Side-chain chemistry of a minibinder against RNA 2',3'-cyclic phosphodiesterase

A site that mixes hydrophobic surface with basic and polar groups poses a double problem: a binder must cover the nonpolar side chains while offering partners to the polar ones it shields from water. The site considered here, on the RNA 2',3'-cyclic phosphodiesterase from Rhodocyclales, sets phenylalanine and leucine among arginines, histidines and a lysine. All structures and outcomes described here are computed, and none has been checked by experiment.

The target sequence is: MAEQSRRLFLALWPEPALAERLHQLAGQAHRDCGGRIMRQETLHLTLAFIGAVVEDRLPELLMVLGRVRVPRFHIRLDTVGHWAHNHILWAGCTEVPPALLQLAADIRREVAAIGLPVSEPAFVPHMTLLRKARTPYVPAVFEPLEWDVAEWALMASCLAPHGADYQRVAAWALD

The starting design, a helical minibinder of 75 residues, is: MNDEALEFLDDSTKKALKEALKDHPELLSEVAKYLKQQDDDKEGFEKFMKSFKKKVDDKEVIEKIDRIIYEFFFF

Here is the predicted structure of the unmutated complex.
Amino acid sequence: MAEQSRRLFLALWPEPALAERLHQLAGQAHRDCGGRIMRQETLHLTLAFIGAVVEDRLPELLMVLGRVRVPRFHIRLDTVGHWAHNHILWAGCTEVPPALLQLAADIRREVAAIGLPVSEPAFVPHMTLLRKARTPYVPAVFEPLEWDVAEWALMASCLAPHGADYQRVAAWALD
Amino acid sequence: MNDEALEFLDDSTKKALKEALKDHPELLSEVAKYLKQQDDDKEGFEKFMKSFKKKVDDKEVIEKIDRIIYEFFFF
């Protein structure tokens, strides 16, 4: 019998209006940088990647994640970056809220404490806009995007022919 | 020797690959080459993992490599 496993990660999900603005930015950047535009409904900021988790471990994971207490915070998305090693063009922030760093760190600590794999601690907050982007992008005009973050979510990822699909497993409010 | 194959990778990914394949160092360049090719779709991933599983019988190594590739390409 194959064990039932899900690929899990923790993320922040933009409201529809913000996702639409980010998707428009991705379309603009794509004209110059090439690559593949991420679908609007998949835009997110990853807090921690866990990977495959046997379903039997899910109740324990939910319990320890429910212990995390971090205040609400605001993200000002004012940067478009490019990573040459994996060809990602991304939106980010020049000033990272301390609460965002605390949230990612606390999540990582709780996941590791129950023996599940989790991303290395070098957390660089970003929202992937394009994959296979050939060059950096410097927009002629870039108006910062504002994001009031009030919740975070546990997501399941599965591969489909059109890319990864995501399903919300659980969510928590920030204090 | 095979450090040339890893030169394009960030330090975190290099470290993860070397640790996962510490008992299979001959496979480092194969995984790195796959990542460099940017064959980042479902079929490419499944084909690579099927081939990789023929060369490695250690479930822990397979799971670590699956996780590293998935993180690199898919979320």
């Amino acid at each position: 019998m194959a064990e039932q496993s899900r690929r899990l990660f923790l993320a922040l999900w933009p409201e529809p209006a913000l996702a639409e603005r980010l998707h428009q930015l991705a379309g603009q950047a794509h004209r110059d940088c090439g690559g593949r535009i991420m679908r609007q409904e998949t835009l997110h900021l990853t807090l921690a990647f866990i990977g495959a988790v046997v379903e039997d471990r899910l109740p324990e994971l939910l319990m320890v994640l429910g212990r995390v207490r971090v205040p609400r915070f605001h993200i000002r998305l004012d940067t478009v970056g490019h990573w040459a090693h994996n060809h990602i063009l991304w939106a980010g922030c020049t000033e990272v809220p301390p609460a965002l760093l605390q949230l990612a760190a606390d999540i990582r600590r709780e996941v590791a404490a129950i023996g599940l794999p989790v991303s290395e601690p070098a957390f660089v907050p970003h929202m992937t806009l394009l994959r296979k982007a050939r060059t950096p992008y410097v927009p002629a005009v870039f108006e910062p995007l504002e994001w009031d973050v009030a919740e975070w979510a546990l997501m399941a990822s599965c591969l489909a022919p059109h890319g990864a699909d995501y399903q919300r497993v659980a969510a928590w409010a920030l204090d | 020797m095979n450090d040339e194959a890893l030169e394009f990778l960030d330090d975190s990914t290099k470290k993860a690959l070397k640790e996962a394949l510490k008992d299979h160092p001959e496979l480092l360049s194969e995984v790195a080459k796959y990542l460099k090719q940017q064959d980042d779709d479902k079929e490419g991933f499944e084909k690579f993992m099927k081939s990789f599983k023929k060369k490695v019988d250690d479930k822990e190594v397979i799971e670590k490599i699956d996780r590293i590739i998935y993180e690199f390409f898919f979320f």

Each variant is made from the best design so far, called the parent, and is compared with it.

The first variant changes phenylalanine 72 to leucine in the binder's fifth helix, which seems to hurt predicted binding severely. The phenylalanine rests against target His85 and Asn86, whereas leucine only grazes them and target Arg131. Binder Phe73 and Phe74 also lose their backbone hydrogen bonds to target Arg131 and Tyr166. The broad ring probably helps seat this end of the helix, and it is retained.

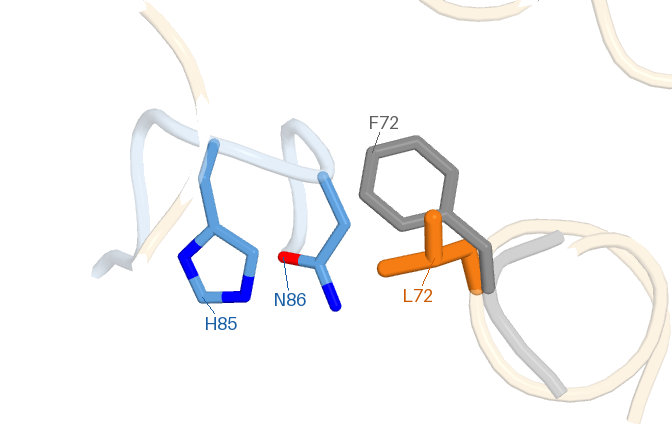
Phenylalanine 72 to leucine beside target His85 and Asn86, with the old side chain gray, the new one orange and target residues blue. Here and below, any dashes link polar atoms that lie close in one sampled model; only those that persist from model to model count as bonds in the text.

Relative to the parent, glutamate 71 to lysine, in the same helix, gives a predicted binder of about equal strength. A hydrogen bond to target Ser119 disappears, but both side chains lie against target Phe49. Neither that bond nor the negative charge appears essential. The parent is unchanged.

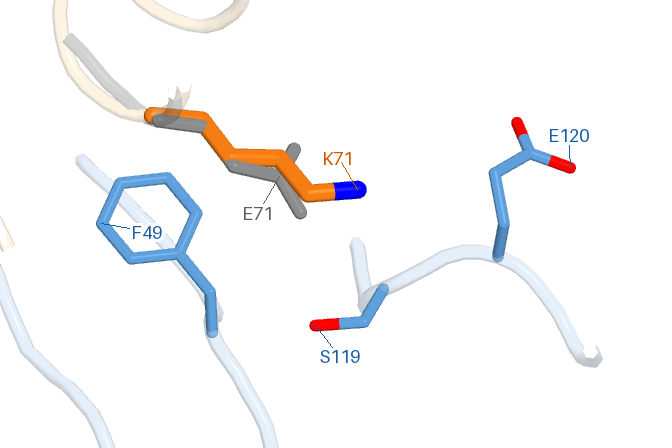
Glutamate 71 to lysine, with target Phe49, Ser119 and Glu120.

If lysine 42 is changed to glutamate in the fourth helix, predicted binding falls sharply. Lysine lies along target Leu159 and Ala160, while glutamate scarcely reaches the leucine. Binder Phe75 gains a backbone hydrogen bond to target His126, but binder Asp10 stops packing against target His85, and the bond to target Tyr166 is lost. Lysine stays, its longer hydrocarbon stem plausibly suiting this nonpolar patch, although charge may also contribute.

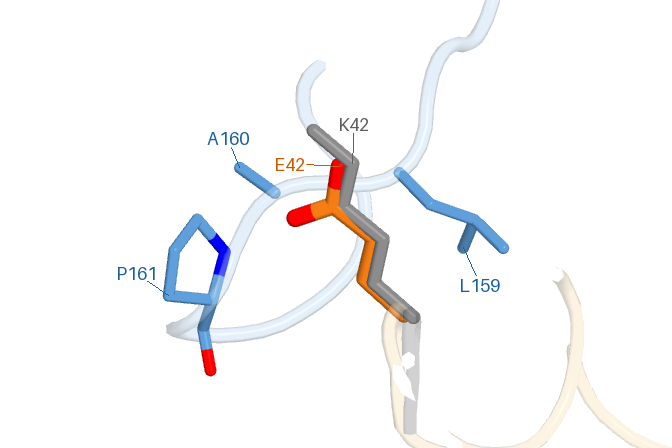
Lysine 42 to glutamate, with target Leu159, Ala160 and Pro161.

Aspartate 40 to methionine, in the loop before the fourth helix, appears very damaging to modelled binding. Aspartate forms salt bridges with target Arg36, Arg131 and Lys132, and the neutral methionine trades them for contact with target Leu159. Binder Asp39 takes up the bridge to Arg36 and touches Lys132, while binder Glu71 loses its hydrogen bond. The neighbouring acid seems a poor substitute for a carboxylate placed within this basic cluster, and Asp40 is kept.

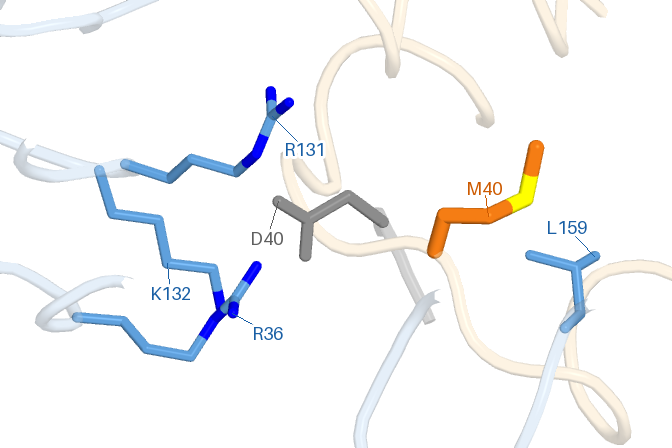
Aspartate 40 to methionine, with target Arg36, Arg131, Lys132 and Leu159.

Compared with the parent, phenylalanine 73 to leucine in the fifth helix, together with phenylalanine 75 to proline at the C-terminus, makes a poorer predicted binder. Position 73 keeps its backbone hydrogen bond to target Arg131. Proline leaves target Thr46 and Phe49, where the ring lay, for contact with target Ile88 and a backbone hydrogen bond to target Thr128. Bonds to target Ser119 and Tyr166 also vanish. The relocated terminus may be responsible, but this variant alone cannot separate the mutations, and the pair is set aside.

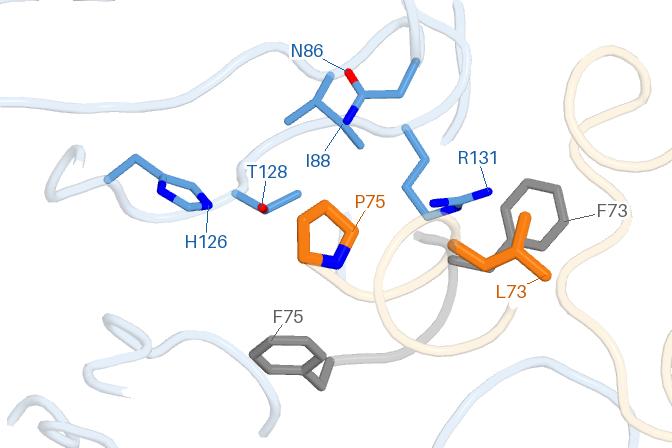
Phenylalanine 75 to proline and phenylalanine 73 to leucine, with the old binder superimposed on the new pose near target Asn86, Ile88, His126, Thr128 and Arg131.

When phenylalanine 73 is changed to leucine alone, predicted binding rises, and this variant becomes the parent. The backbone hydrogen bond to target Arg131 persists, and the differences lie elsewhere. Binder Gln38 gains contact with target Asn86, binder Phe75 exchanges target Thr46 for Ser157, and binder Phe74 loses its bond to target Tyr166. The smaller side chain may let the binder settle differently, though the contacts offer no clear explanation. The result also implicates proline in the preceding loss.

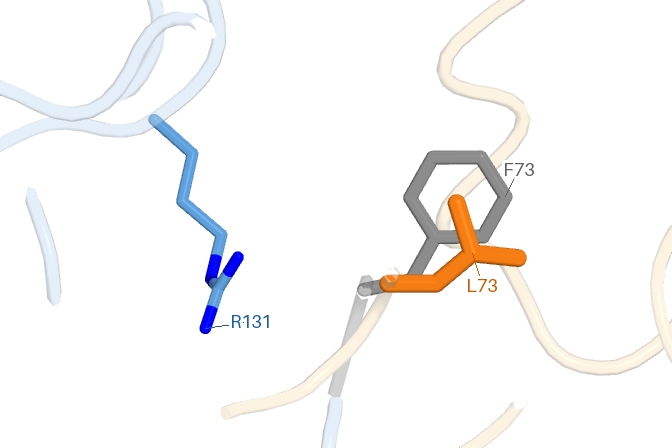
Phenylalanine 73 to leucine, with target Arg131.

Arginine 67 to valine with glutamate 71 to leucine, both in the fifth helix, seems to weaken predicted binding greatly. Arginine donates hydrogen bonds to the backbone of target Phe49 and Ile50 and lies against target Phe49, Pro117 and Val118. Valine keeps only the packing against Phe49, as does leucine at 71, which cannot bond to target Ser119. Contacts also shift at binder Gln38 and Phe75. Since position 71 tolerates lysine, losing arginine is the likelier cause, although neither mutation is tested alone. Neither is kept.

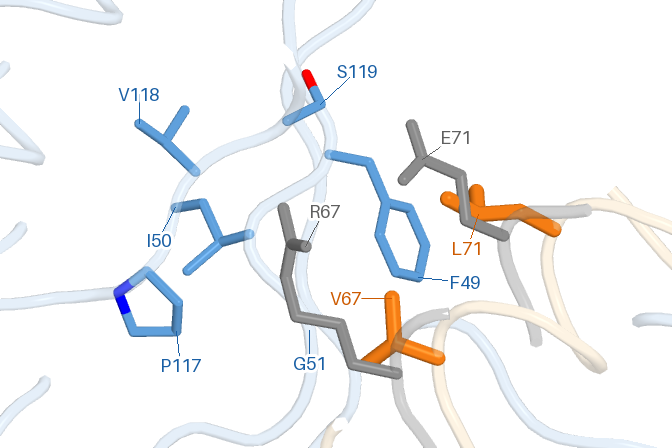
Arginine 67 to valine and glutamate 71 to leucine, with target Phe49, Ile50, Gly51, Pro117, Val118 and Ser119.

Against the parent, tyrosine 70 to serine, also in the fifth helix, yields a far poorer predicted binder. Tyrosine spans target Arg7, Phe49, Ser157 and Leu159 and hydrogen bonds to Ser157. Serine bonds to Arg7 and still touches Phe49, but gives up the rest, and binder Asp40 loses its salt bridge to target Lys132. New hydrogen bonds elsewhere, to target Asn86 and Tyr166, apparently cannot replace the surface the ring covers. Tyrosine remains.

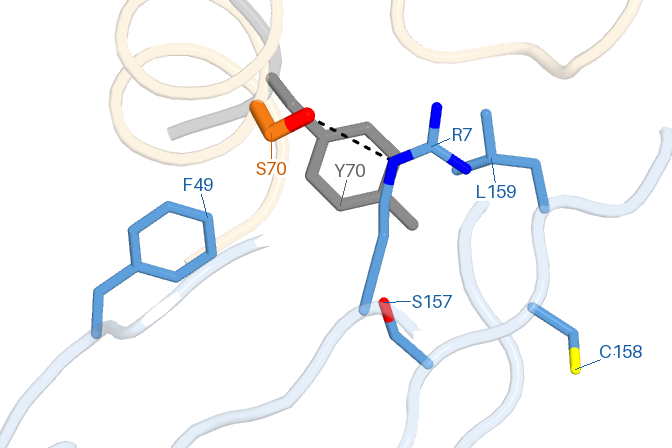
Tyrosine 70 to serine, with target Arg7, Phe49, Ser157, Cys158 and Leu159.

If glutamate 63 is changed to glutamine, earlier in that helix, predicted binding stays about level. Neither residue makes lasting contact with the target, which probably explains why removing the charge matters so little. The mutation is not adopted.

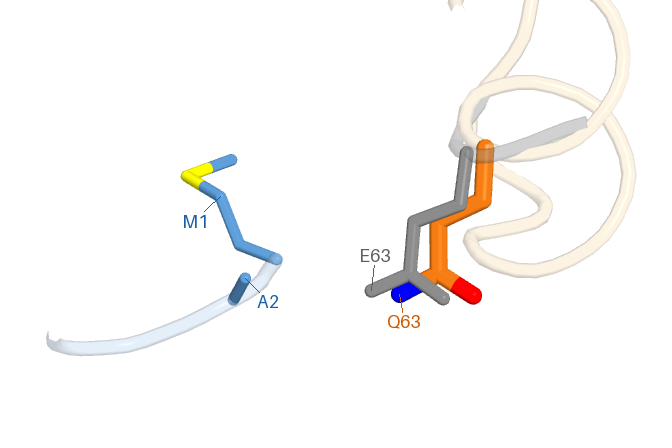
Glutamate 63 to glutamine, with target Met1 and Ala2.

Glutamine 37 to serine, in the third helix, seems not to matter for modelled binding. One polar side chain replaces another at a position without steady target contact, and the parent stands.

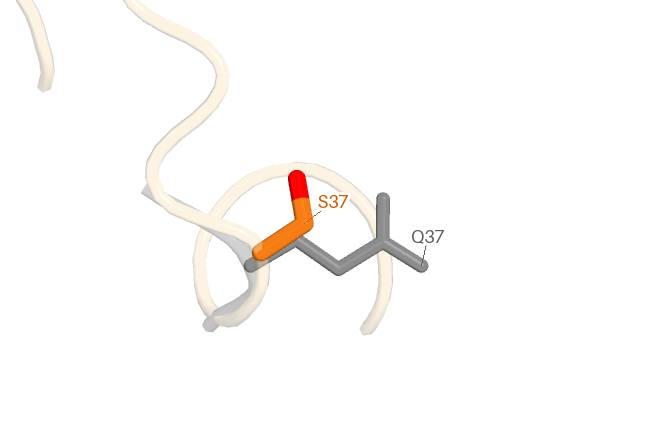
Glutamine 37 to serine, with no target residue near enough to be shown.

Relative to the parent, leucine 6 to isoleucine in the first helix, combined with phenylalanine 75 to isoleucine at the terminus, makes a better predicted binder. Position 6 has no persistent target contact in either form. At 75, isoleucine preserves the ring's contacts with target Phe9 and Phe49, exchanges target Ser157 for Thr46, and adds a backbone hydrogen bond to target His44. Binder Phe74 regains its bond to target Tyr166. A compact hydrophobe may let the terminal backbone reach these polar partners, though its contribution is not isolated. Both mutations pass into the new parent.

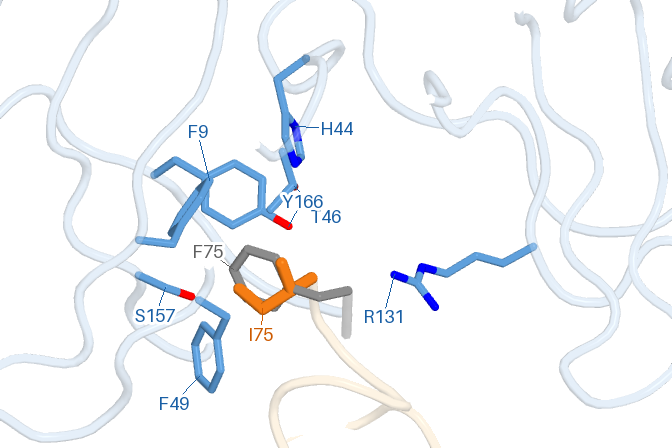
Phenylalanine 75 to isoleucine, with target Phe9, His44, Thr46, Phe49, Arg131, Ser157 and Tyr166.

When lysine 54 is changed to serine in the fourth helix, expected binding holds roughly steady. This fits a position where neither side chain consistently engages the target, and lysine is retained.

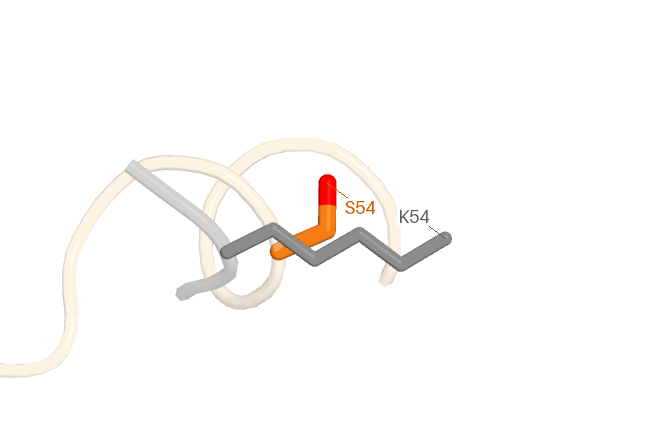
Lysine 54 to serine, with no target residue close enough to draw.

Isoleucine 75 to tyrosine, at the terminus, appears to impair predicted binding severely. Tyrosine still meets target Thr46 and Phe49 but loses target Phe9, and its backbone hydrogen bond goes to target Arg131 instead of His44. The longer, hydroxyl-bearing ring presumably cannot sit where isoleucine does, so the parent keeps isoleucine.

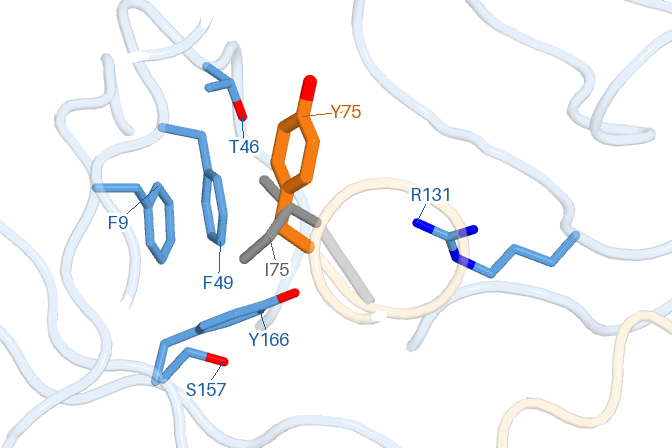
Isoleucine 75 to tyrosine, with target Phe9, Thr46, Phe49, Arg131, Ser157 and Tyr166.

Compared with the parent, glutamine 38 to leucine, in the loop after the third helix, gives a roughly equivalent predicted binder. Leucine preserves contact with target Asn86 and His87 while losing target Lys132. The amide therefore seems dispensable, but the mutation brings no clear gain and is not carried forward.

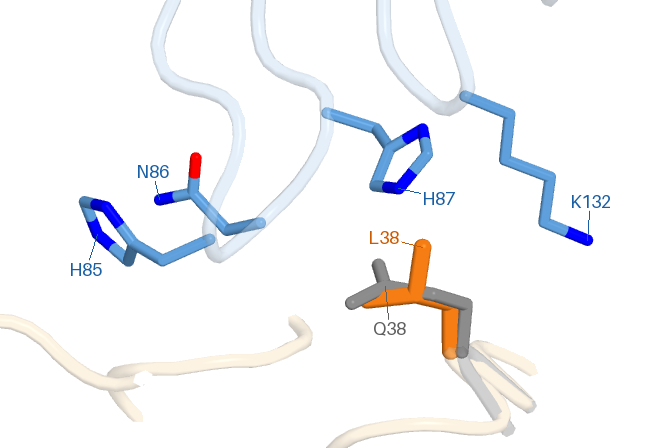
Glutamine 38 to leucine, with target His85, Asn86, His87 and Lys132.

If alanine 32 to glycine, in the third helix, accompanies glutamine 38 to leucine, predicted binding again stays about the same. Leucine repeats its contacts with target Asn86 and His87, and position 32 has no stable target contact before or after. Glycine often destabilises helices, but no cost is evident here. The parent is retained.

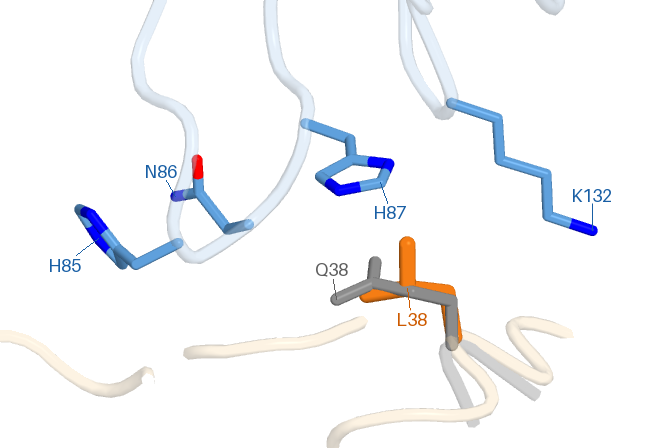
Glutamine 38 to leucine in the double variant, with target His85, Asn86, His87 and Lys132.

The best design overall carries leucine 6 to isoleucine, phenylalanine 73 to leucine and phenylalanine 75 to isoleucine. It is predicted to bind far better than the starting design, with a confidently modelled interface.

Its sequence is: MNDEAIEFLDDSTKKALKEALKDHPELLSEVAKYLKQQDDDKEGFEKFMKSFKKKVDDKEVIEKIDRIIYEFLFI

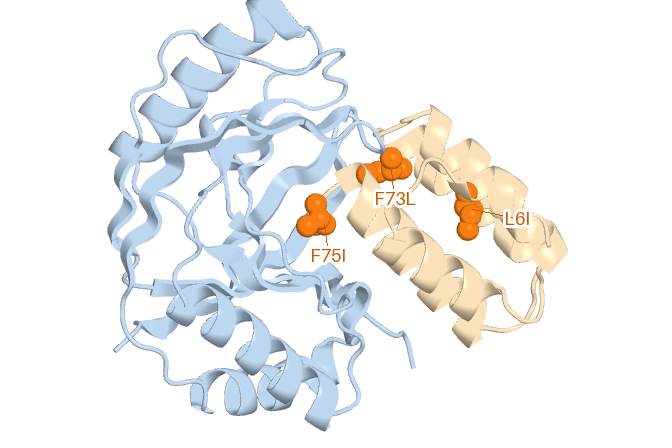
The whole final complex, with the target pale blue, the binder pale orange and the side chains that differ from the start as orange spheres.

The predictions favor an interface carried by the binder's fifth helix and terminus. It has a tyrosine at 70 spanning target Phe49 and Leu159, an aromatic ring at 72 against target His85 and Asn86, and probably an arginine at 67 reaching toward target Pro117. Leucine is preferred to phenylalanine at 73, and a compact hydrophobe appears to suit 75, beside target Phe9. Outside that segment, the models favor an acid at 40 facing the target's basic cluster and a lysine at 42 along target Leu159 and Ala160.

Binder positions 32, 37, 38, 54, 63 and 71 tolerate the substitutions tried, without clear benefit. The predictions argue against shrinking the rings at 70 or 72, removing the charge at 40, placing glutamate at 42, making 67 and 71 aliphatic together, or ending the chain with proline or tyrosine.